The binder covers a patch of a Streptomyces anti-sigma factor antagonist where loops meet helices. The loops present aspartates beside a phenylalanine, while the helices offer serines, hydrophobic side chains and a few charges.

Target sequence: MLERSGMDITTSAELSAFVIGVHGDVDLHTAPALDAALAQALREKATRTVVDLSGTGFADSSILGSLLRALRDHREQGQRLILAGPMSDLVTRLFEVTGTLAAFETAPDARAAREQ

The starting design is a 63-residue minibinder: MSEEEKEEAKKKLRKIKAGYSKKMIKTDNQIKAAGGTDKKLIKKAKALLKPDIAAWLKIEALN

Modelled complex:
Amino acid sequence: MLERSGMDITTSAELSAFVIGVHGDVDLHTAPALDAALAQALREKATRTVVDLSGTGFADSSILGSLLRALRDHREQGQRLILAGPMSDLVTRLFEVTGTLAAFETAPDARAAREQ
Amino acid sequence: MSEEEKEEAKKKLRKIKAGYSKKMIKTDNQIKAAGGTDKKLIKKAKALLKPDIAAWLKIEALN
Repeated sequence: MLERSGMDITTSAELSAFVIGVHGDVDLHTAPALDAALAQALREKATRTVVDLSGTGFADSSILGSLLRALRDHREQGQRLILAGPMSDLVTRLFEVTGTLAAFETAPDARAAREQ
Repeated sequence: MSEEEKEEAKKKLRKIKAGYSKKMIKTDNQIKAAGGTDKKLIKKAKALLKPDIAAWLKIEALN
């Protein structure tokens, strides 16, 4: 039997970066956990927040809502938001269809995101 | 539109979006069960993105 809500969020604070690892699927049920981690990143006041999408397989438009709100909030606080890949084909398609990828600062992986 | 009318419209749209999300999840599970390389199933999952995004954009327009 396949797991329907197998998303797990990890966080770590390293070198003035707050790193959010997204593991599993993002939908209406799991997006609130991502939102909570993004809010925590703002409270930590790190100079950058890294959202590591390498563990994200499936995502619907809920991830866009969460990330766009976080982008706005981070800009208001003077904090950078960086999306780290590699992204799955489905996640890439989501950004392409909506034309939103250019709004985000991206990196090829979480290590690169921490250092740029 | 009144706040009550906006909330009722958003509620209907969230149900529609959830329906597409369930189809996308089901298709993703079928992809995993088939070994992850079935191109027809992958294309089906990608095609479900458009109506999901359309529902999301309609919800955002009401916020």

The binder's first helix lies mainly over the target's loops, around Phe58 and Asp60, and its second faces the target's helices, around Ser61 and Leu94. Each mutant is made from the baseline, the best design so far, and compared with it. All structures and binding effects here are computed and would need confirming by experiment.

## Trp56 to Asp

Binder Trp56, in the second helix, rests against target Ser61, Leu64, Gly65 and Leu68. The predicted call on replacing it with Asp: binding falls sharply. No reliable bound arrangement emerges, probably because a short, charged side chain suits this largely nonpolar spot poorly.

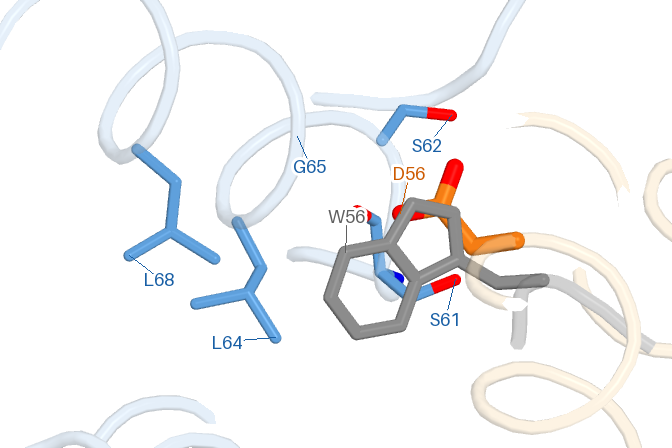
Trp56 to Asp, with the old side chain in gray, the new one in orange, and target Ser61, Ser62, Leu64, Gly65 and Leu68 in blue. Each close-up shows one of several predicted models, with close polar atoms joined by dashes; the text follows the consensus of the predictions, so the two can differ.

## Met24 to Gln

Binder Met24, in the first helix, lies against target Phe58 and Asp60. Met24 to Gln is worth a look, because it is predicted to impair binding severely. The mutant cannot be placed with confidence. A polar amide may be a poor partner for the phenylalanine ring.

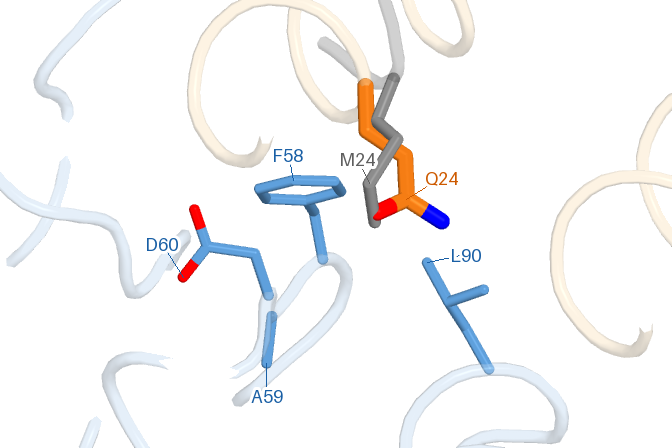
Met24 to Gln, laid onto the earlier design's pose, with target Phe58, Ala59, Asp60 and Leu90.

## Lys17 to Tyr

Binder Lys17, in the first helix, forms a salt bridge with target Asp60 and hydrogen bonds to Ser61 and Ser62. It seems that Lys17 to Tyr is highly unfavorable to predicted binding. The complex becomes uncertain, plausibly because a bulky, neutral ring cannot replace the charge pairing.

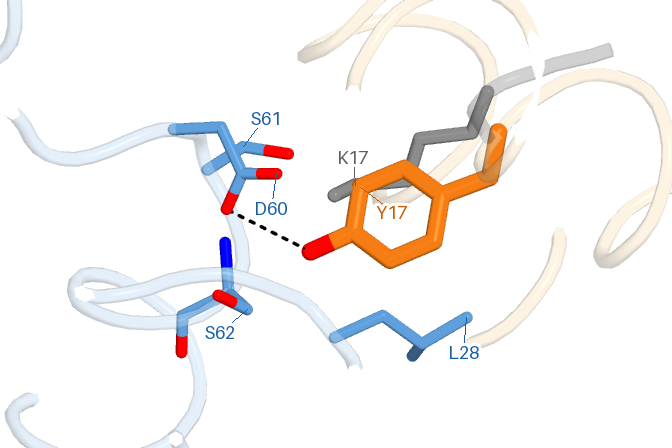
Lys17 to Tyr beside target Leu28, Asp60, Ser61 and Ser62.

## Asp52 to Phe

Binder Asp52, in the second helix, hydrogen bonds to the side chain and backbone of target Ser61, close to the like charge of Asp60. With Phe here, the prediction is much weaker binding. No dependable pose remains, suggesting that the hydrogen bonds or the small size matter more than relief from repulsion.

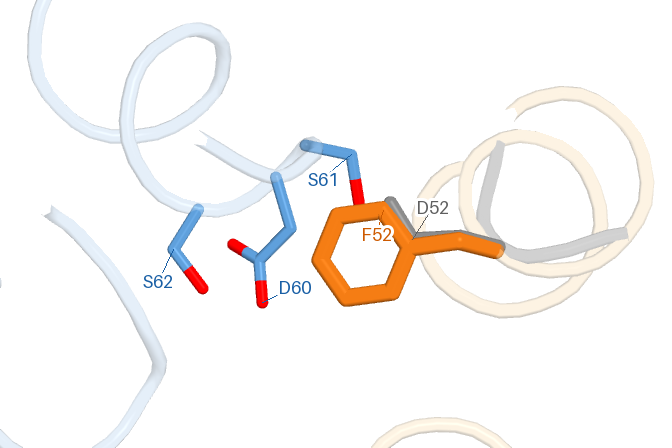
Asp52 to Phe, overlaid on the earlier design's pose, with target Asp60, Ser61 and Ser62.

## Lys17 to Ser

This mutant shortens binder Lys17, the partner of target Asp60, Ser61 and Ser62, to Ser. It merits attention for a large predicted loss of binding. The binder's position is unresolved. Serine can hydrogen bond, but probably lacks the reach and charge needed here.

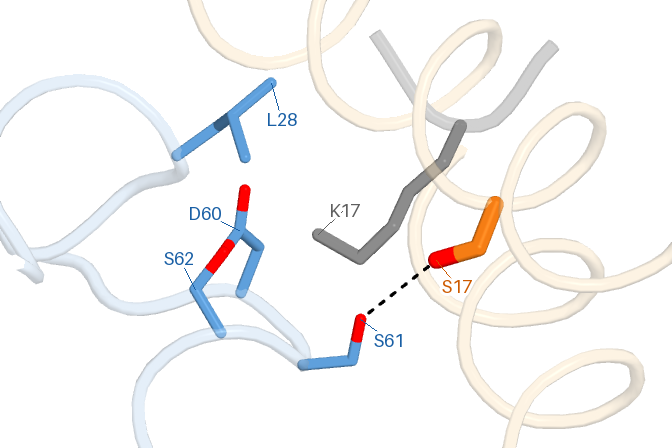
Lys17 to Ser near target Leu28, Asp60, Ser61 and Ser62.

## Lys17 to Ser and Leu49 to Ile

Lys17 to Ser, opposite target Asp60, now comes with Leu49 to Ile in the second helix, where the leucine touches target Leu90, Arg93 and Leu94. The pair appears unfavorable to computed binding. The loss is milder than with Ser17 alone, so Ile49 may compensate somewhat, but neither mutant has a trustworthy structure to show how.

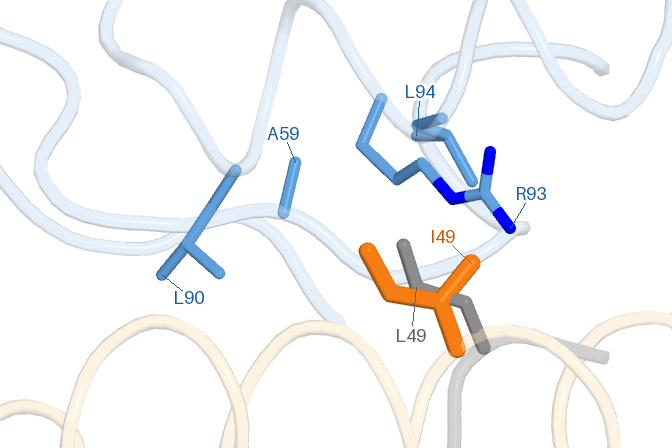
Leu49 to Ile with target Ala59, Leu90, Arg93 and Leu94.

## Met24 to Ala and Asn29 to Gln

In the first helix, binder Met24, on target Phe58 and Asp60, becomes Ala, and binder Asn29, on target Leu2, becomes Gln. The predicted call: essentially no change, so the baseline stays.

Ala24 still touches target Phe58, while Gln29 has no lasting partner. Binder Lys32 gains a salt bridge with target Asp25, and binder Leu49 trades target Arg93 and Leu94 for Phe58. These gains and losses may cancel.

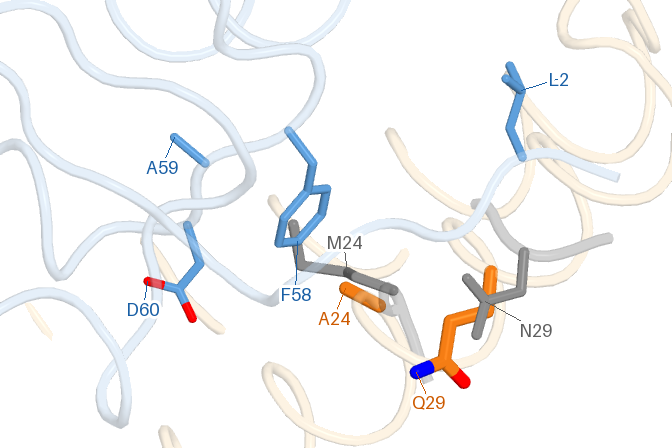
Met24 to Ala and Asn29 to Gln with target Leu2, Phe58, Ala59 and Asp60.

## Leu49 to Trp

Binder Leu49 sits among target Leu90, Arg93 and Leu94. Its substitution by Trp is of interest because modelled binding weakens. No convincing complex forms, and a likely reason is that the indole is too large for the space along this target helix.

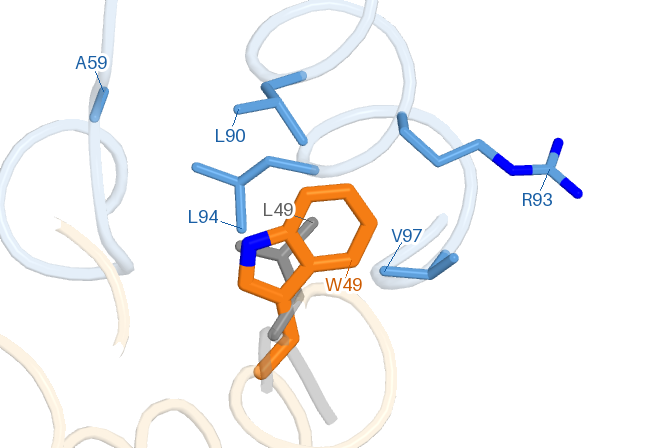
Leu49 to Trp among target Ala59, Leu90, Arg93, Leu94 and Val97.

## Arg14 to Glu and Lys32 to Arg

Binder Arg14 and Lys32, in the first helix, only graze target Leu28 and Asp25, respectively. Arg14 to Glu with Lys32 to Arg seems inconsequential for predicted binding, and neither is kept. Glu14 settles against target Leu28, while Arg32 approaches the like charge of target Arg4. Both positions may be too peripheral to matter much, or their effects may offset.

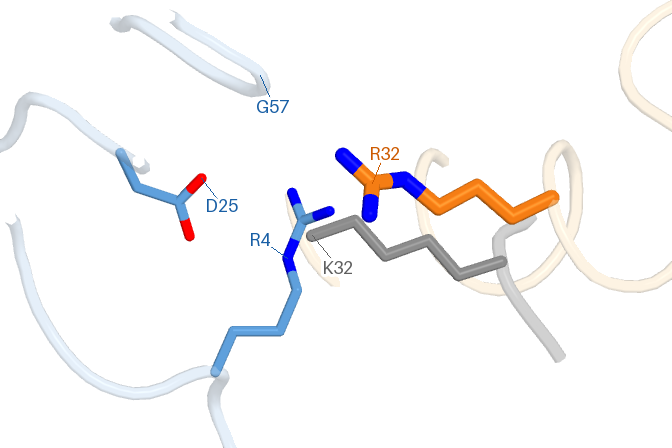
Lys32 to Arg near target Arg4, Asp25 and Gly57.

## Met24 to Arg and Ile25 to Met

Binder Met24 and Ile25, which both lean on target Phe58, become Arg and Met, respectively. The computed verdict: binding is about the same, and the baseline stands. Both new side chains keep contact with the ring, and Arg24 hydrogen bonds to the backbone of target Ala59. Arginine's long hydrocarbon stem may stand in for methionine.

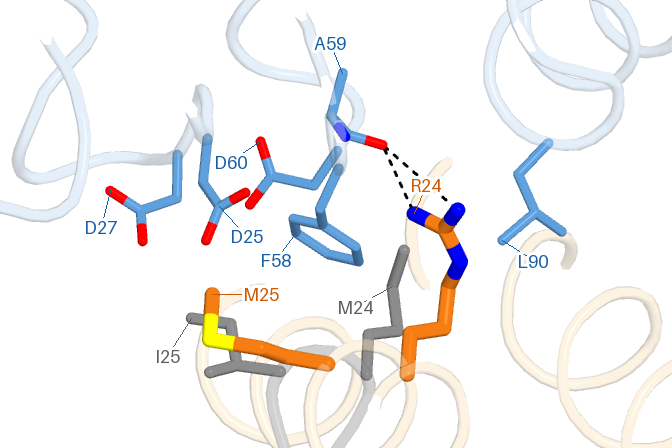
Met24 to Arg and Ile25 to Met with target Asp25, Asp27, Phe58, Ala59 and Asp60.

## Lys17 to Arg and Met24 to Ile

Binder Lys17, paired with target Asp60, becomes Arg, and binder Met24, against target Phe58 and Asp60, becomes Ile. The combination is worth noting because it is expected to impair binding. Its placement on the target is unreliable. The broader guanidinium or the branched isoleucine could fit badly, but this mutant cannot separate them.

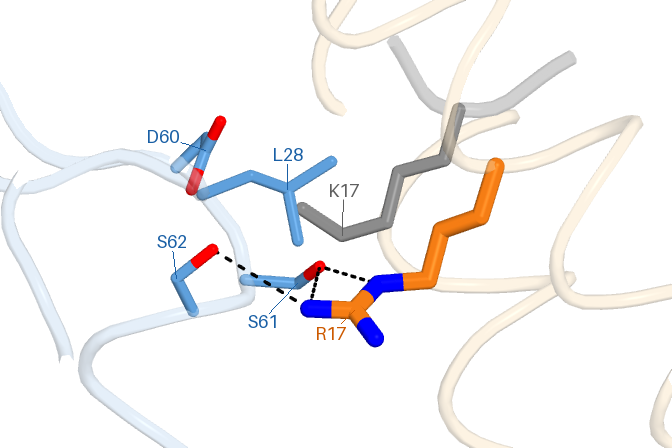
Lys17 to Arg beside target Leu28, Asp60, Ser61 and Ser62.

## Ile25 to Arg

Binder Ile25 contacts target Phe58 from the first helix. It seems that Ile25 to Arg, placed in the baseline, is highly favorable to predicted binding, and this mutant becomes the new baseline.

Arg25 stays against the ring and adds salt bridges to target Asp25 and Asp27. The gain probably comes from matching both features of these loops, with a nonpolar stem for the phenylalanine and a positive tip for the carboxylates. Elsewhere, binder Lys17 picks up target Leu28 and binder Leu49 reaches target Val97, while binder Asp28 and Ile53 let go of target Phe58 and Leu94, respectively.

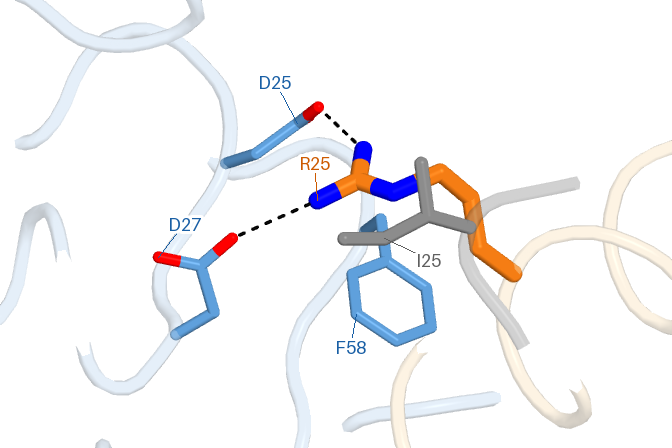
Ile25 to Arg with target Asp25, Asp27 and Phe58.

## Lys46 to Tyr

Binder Lys46, in the second helix, lies alongside target Arg93. The predicted call for Tyr here: no appreciable effect, so it is not carried forward. Tyr46 touches the same arginine, and small packing changes elsewhere run in both directions. Either side chain apparently serves for this contact.

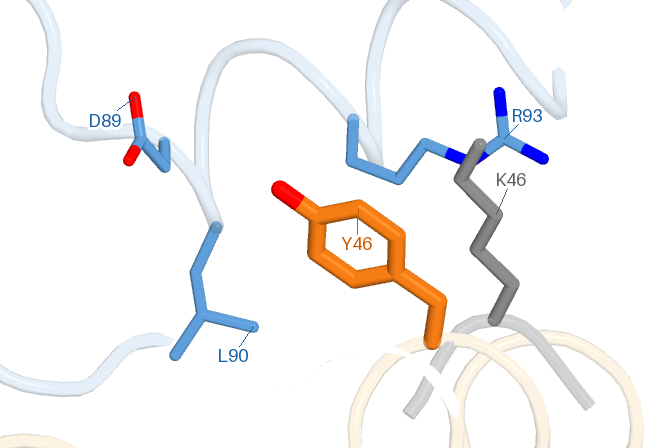
Lys46 to Tyr near target Asp89, Leu90 and Arg93.

## Trp56 to Leu

Binder Trp56 spans target Ser61, Leu64, Gly65 and Leu68. Trp56 to Leu is worth a look, because it improves predicted binding, and it joins Arg25 in the baseline.

Leu56 retains only the contact with target Ser61, and binder Leu49 loses target Arg93, so the contacts do not explain the gain. Taken with the Asp mutant, the result suggests that the position favors a nonpolar side chain but does not need a large ring.

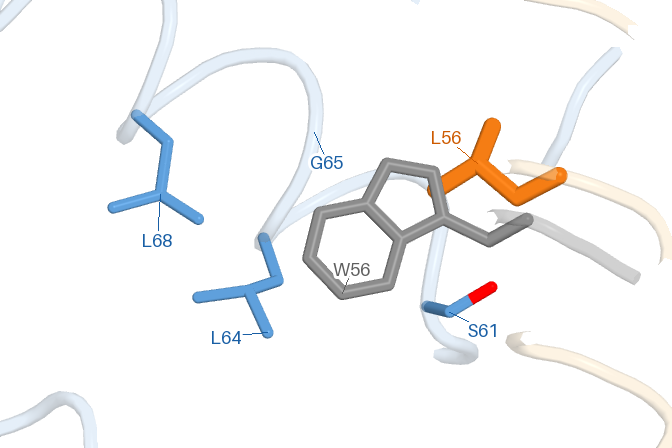
Trp56 to Leu with target Ser61, Leu64, Gly65 and Leu68.

## Lys46 to Glu

In this baseline, binder Lys46 touches target Arg93 and Val97. Reversing its charge with Glu appears to make little difference to modelled binding, and Lys stays. Glu46 keeps only the valine contact and forms no salt bridge with the arginine, consistent with a tolerant position at the rim.

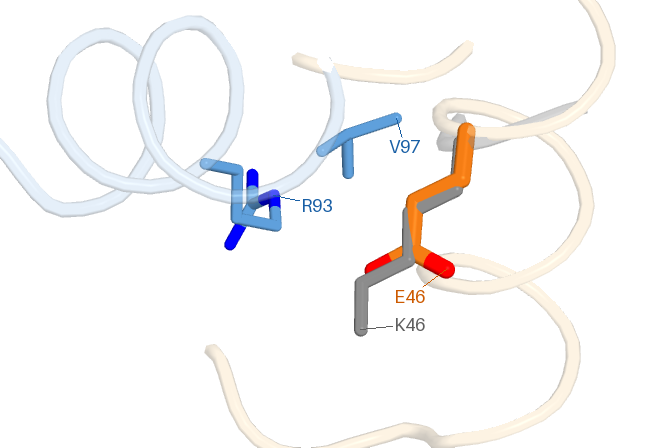
Lys46 to Glu beside target Arg93 and Val97.

## Lys17 to His

Binder Lys17 now rests on target Leu28 as well as bonding to Asp60, Ser61 and Ser62. The prediction for His: binding drops steeply. His17 keeps target Leu28 and the hydrogen bond to Ser61, but loses the Asp60 salt bridge and the bond to Ser62. As with Tyr and Ser, the lack of a long, positively charged side chain is the likely cause.

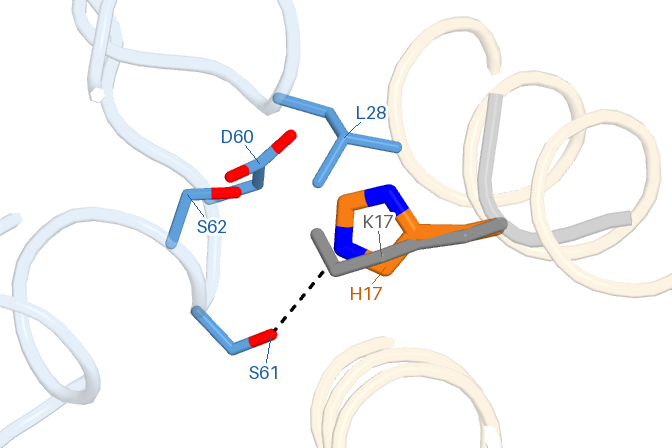
Lys17 to His with target Leu28, Asp60, Ser61 and Ser62.

## Asp28 to Met and Asp52 to Thr

Binder Asp28, in the first helix, now touches target Leu90 and pairs with Arg93, while binder Asp52 hydrogen bonds to target Ser61. Asp28 to Met with Asp52 to Thr deserves notice because computed binding is far weaker. No credible bound structure results. Losing either carboxylate's polar contacts could be responsible, and their shares cannot be told apart.

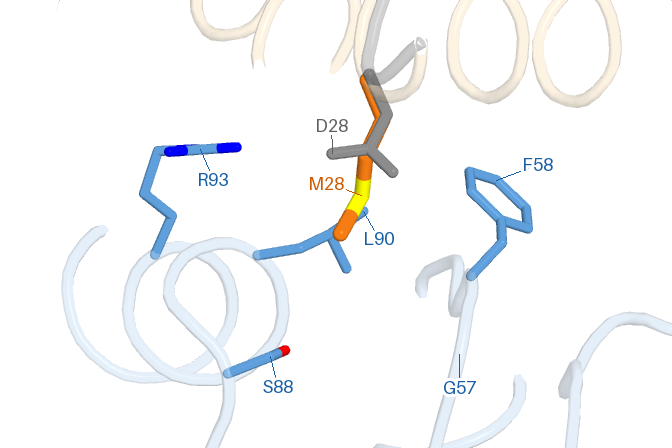
Asp28 to Met, laid onto the earlier design's pose, with target Phe58, Leu90 and Arg93.

## Ile53 to Leu

Binder Ile53, in the second helix, only brushes target Ser61 and Thr98. It seems that Ile53 to Leu is strongly unfavorable to predicted binding. Leu53 makes a glancing contact with target Ser61, the binder shifts, and its Lys17 loses the hydrogen bond to that serine. Altered branching may disturb how the helix sits, though such light contacts hardly explain so large an effect.

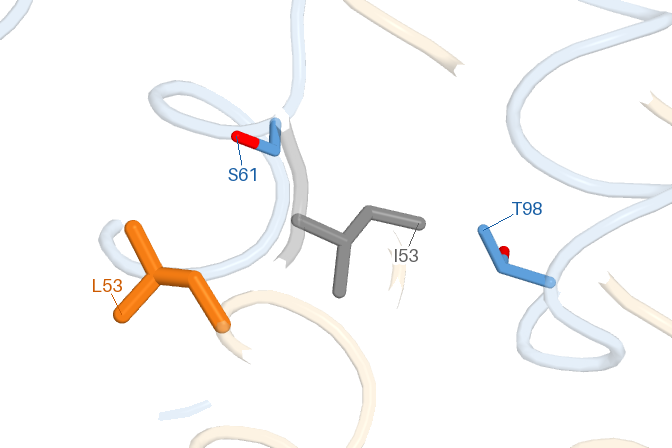
Ile53 to Leu near target Ser61 and Thr98.

## Leu49 to Ile and Ile53 to Glu

Binder Leu49, now against target Leu94 and Val97, becomes Ile, and binder Ile53, at the fringe of target Ser61 and Thr98, becomes Glu. The predicted call: binding is enhanced, and both substitutions enter the baseline.

Ile49 holds the same partners and adds target Arg93, and binder Lys50 comes to rest on target Val97. Glu53 remains only lightly in contact. Better seating along the target helix is a plausible reason, but neither substitution is tested alone. The hydrogen bond from binder Lys17 to target Ser61 disappears here too, so its loss alone is unlikely to explain the Leu53 result.

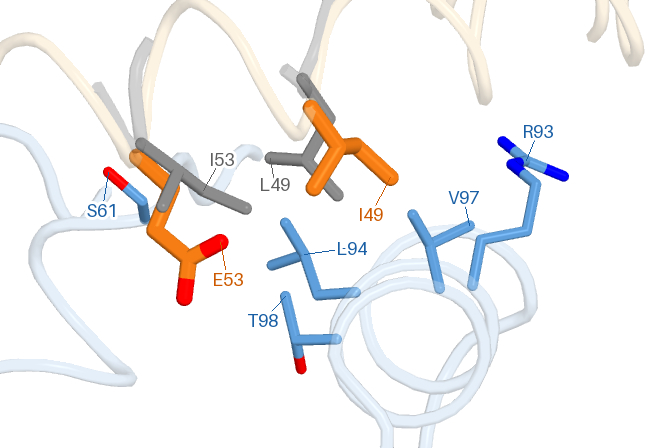
Leu49 to Ile and Ile53 to Glu with target Ser61, Arg93, Leu94, Val97 and Thr98.

## What the target favors

The best design overall carries Ile25 to Arg, Leu49 to Ile, Ile53 to Glu and Trp56 to Leu. Its interface is modelled with confidence, and it is predicted to bind far better than the starting design.

Final sequence: MSEEEKEEAKKKLRKIKAGYSKKMRKTDNQIKAAGGTDKKLIKKAKALIKPDEAALLKIEALN

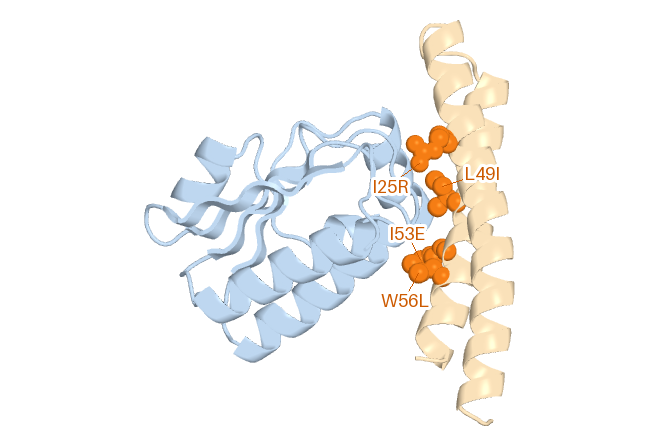
The whole final complex, with the target in pale blue, the binder in pale orange and the side chains that differ from the start as orange spheres.

Over the target's acidic loops, the predictions favor long, positive side chains. Binder Arg25 reaches target Asp25 and Asp27 while covering Phe58, and binder Lys17 ties target Asp60 to Ser62. Binder Ser21 and Met24 also contact target Asp60, and binder Asp28 pairs with target Arg93. Position 24 accepts Ala or Arg in the combinations tried, each keeping contact with target Phe58.

Against the target's helices, the predictions favor a small hydrogen-bonding Asp at binder position 52, facing target Ser61, flanked by medium-sized aliphatic side chains at 49 and 56. Binder Glu53 is favored together with Ile49. At the edges, binder Lys46 and Glu60 form salt bridges with target Glu96 and Arg69, respectively, though position 46 tolerates quite different chemistry.

The predictions argue against replacing binder Lys17 or Asp52, and against Gln at 24, Trp at 49, Leu at 53 or Asp at 56.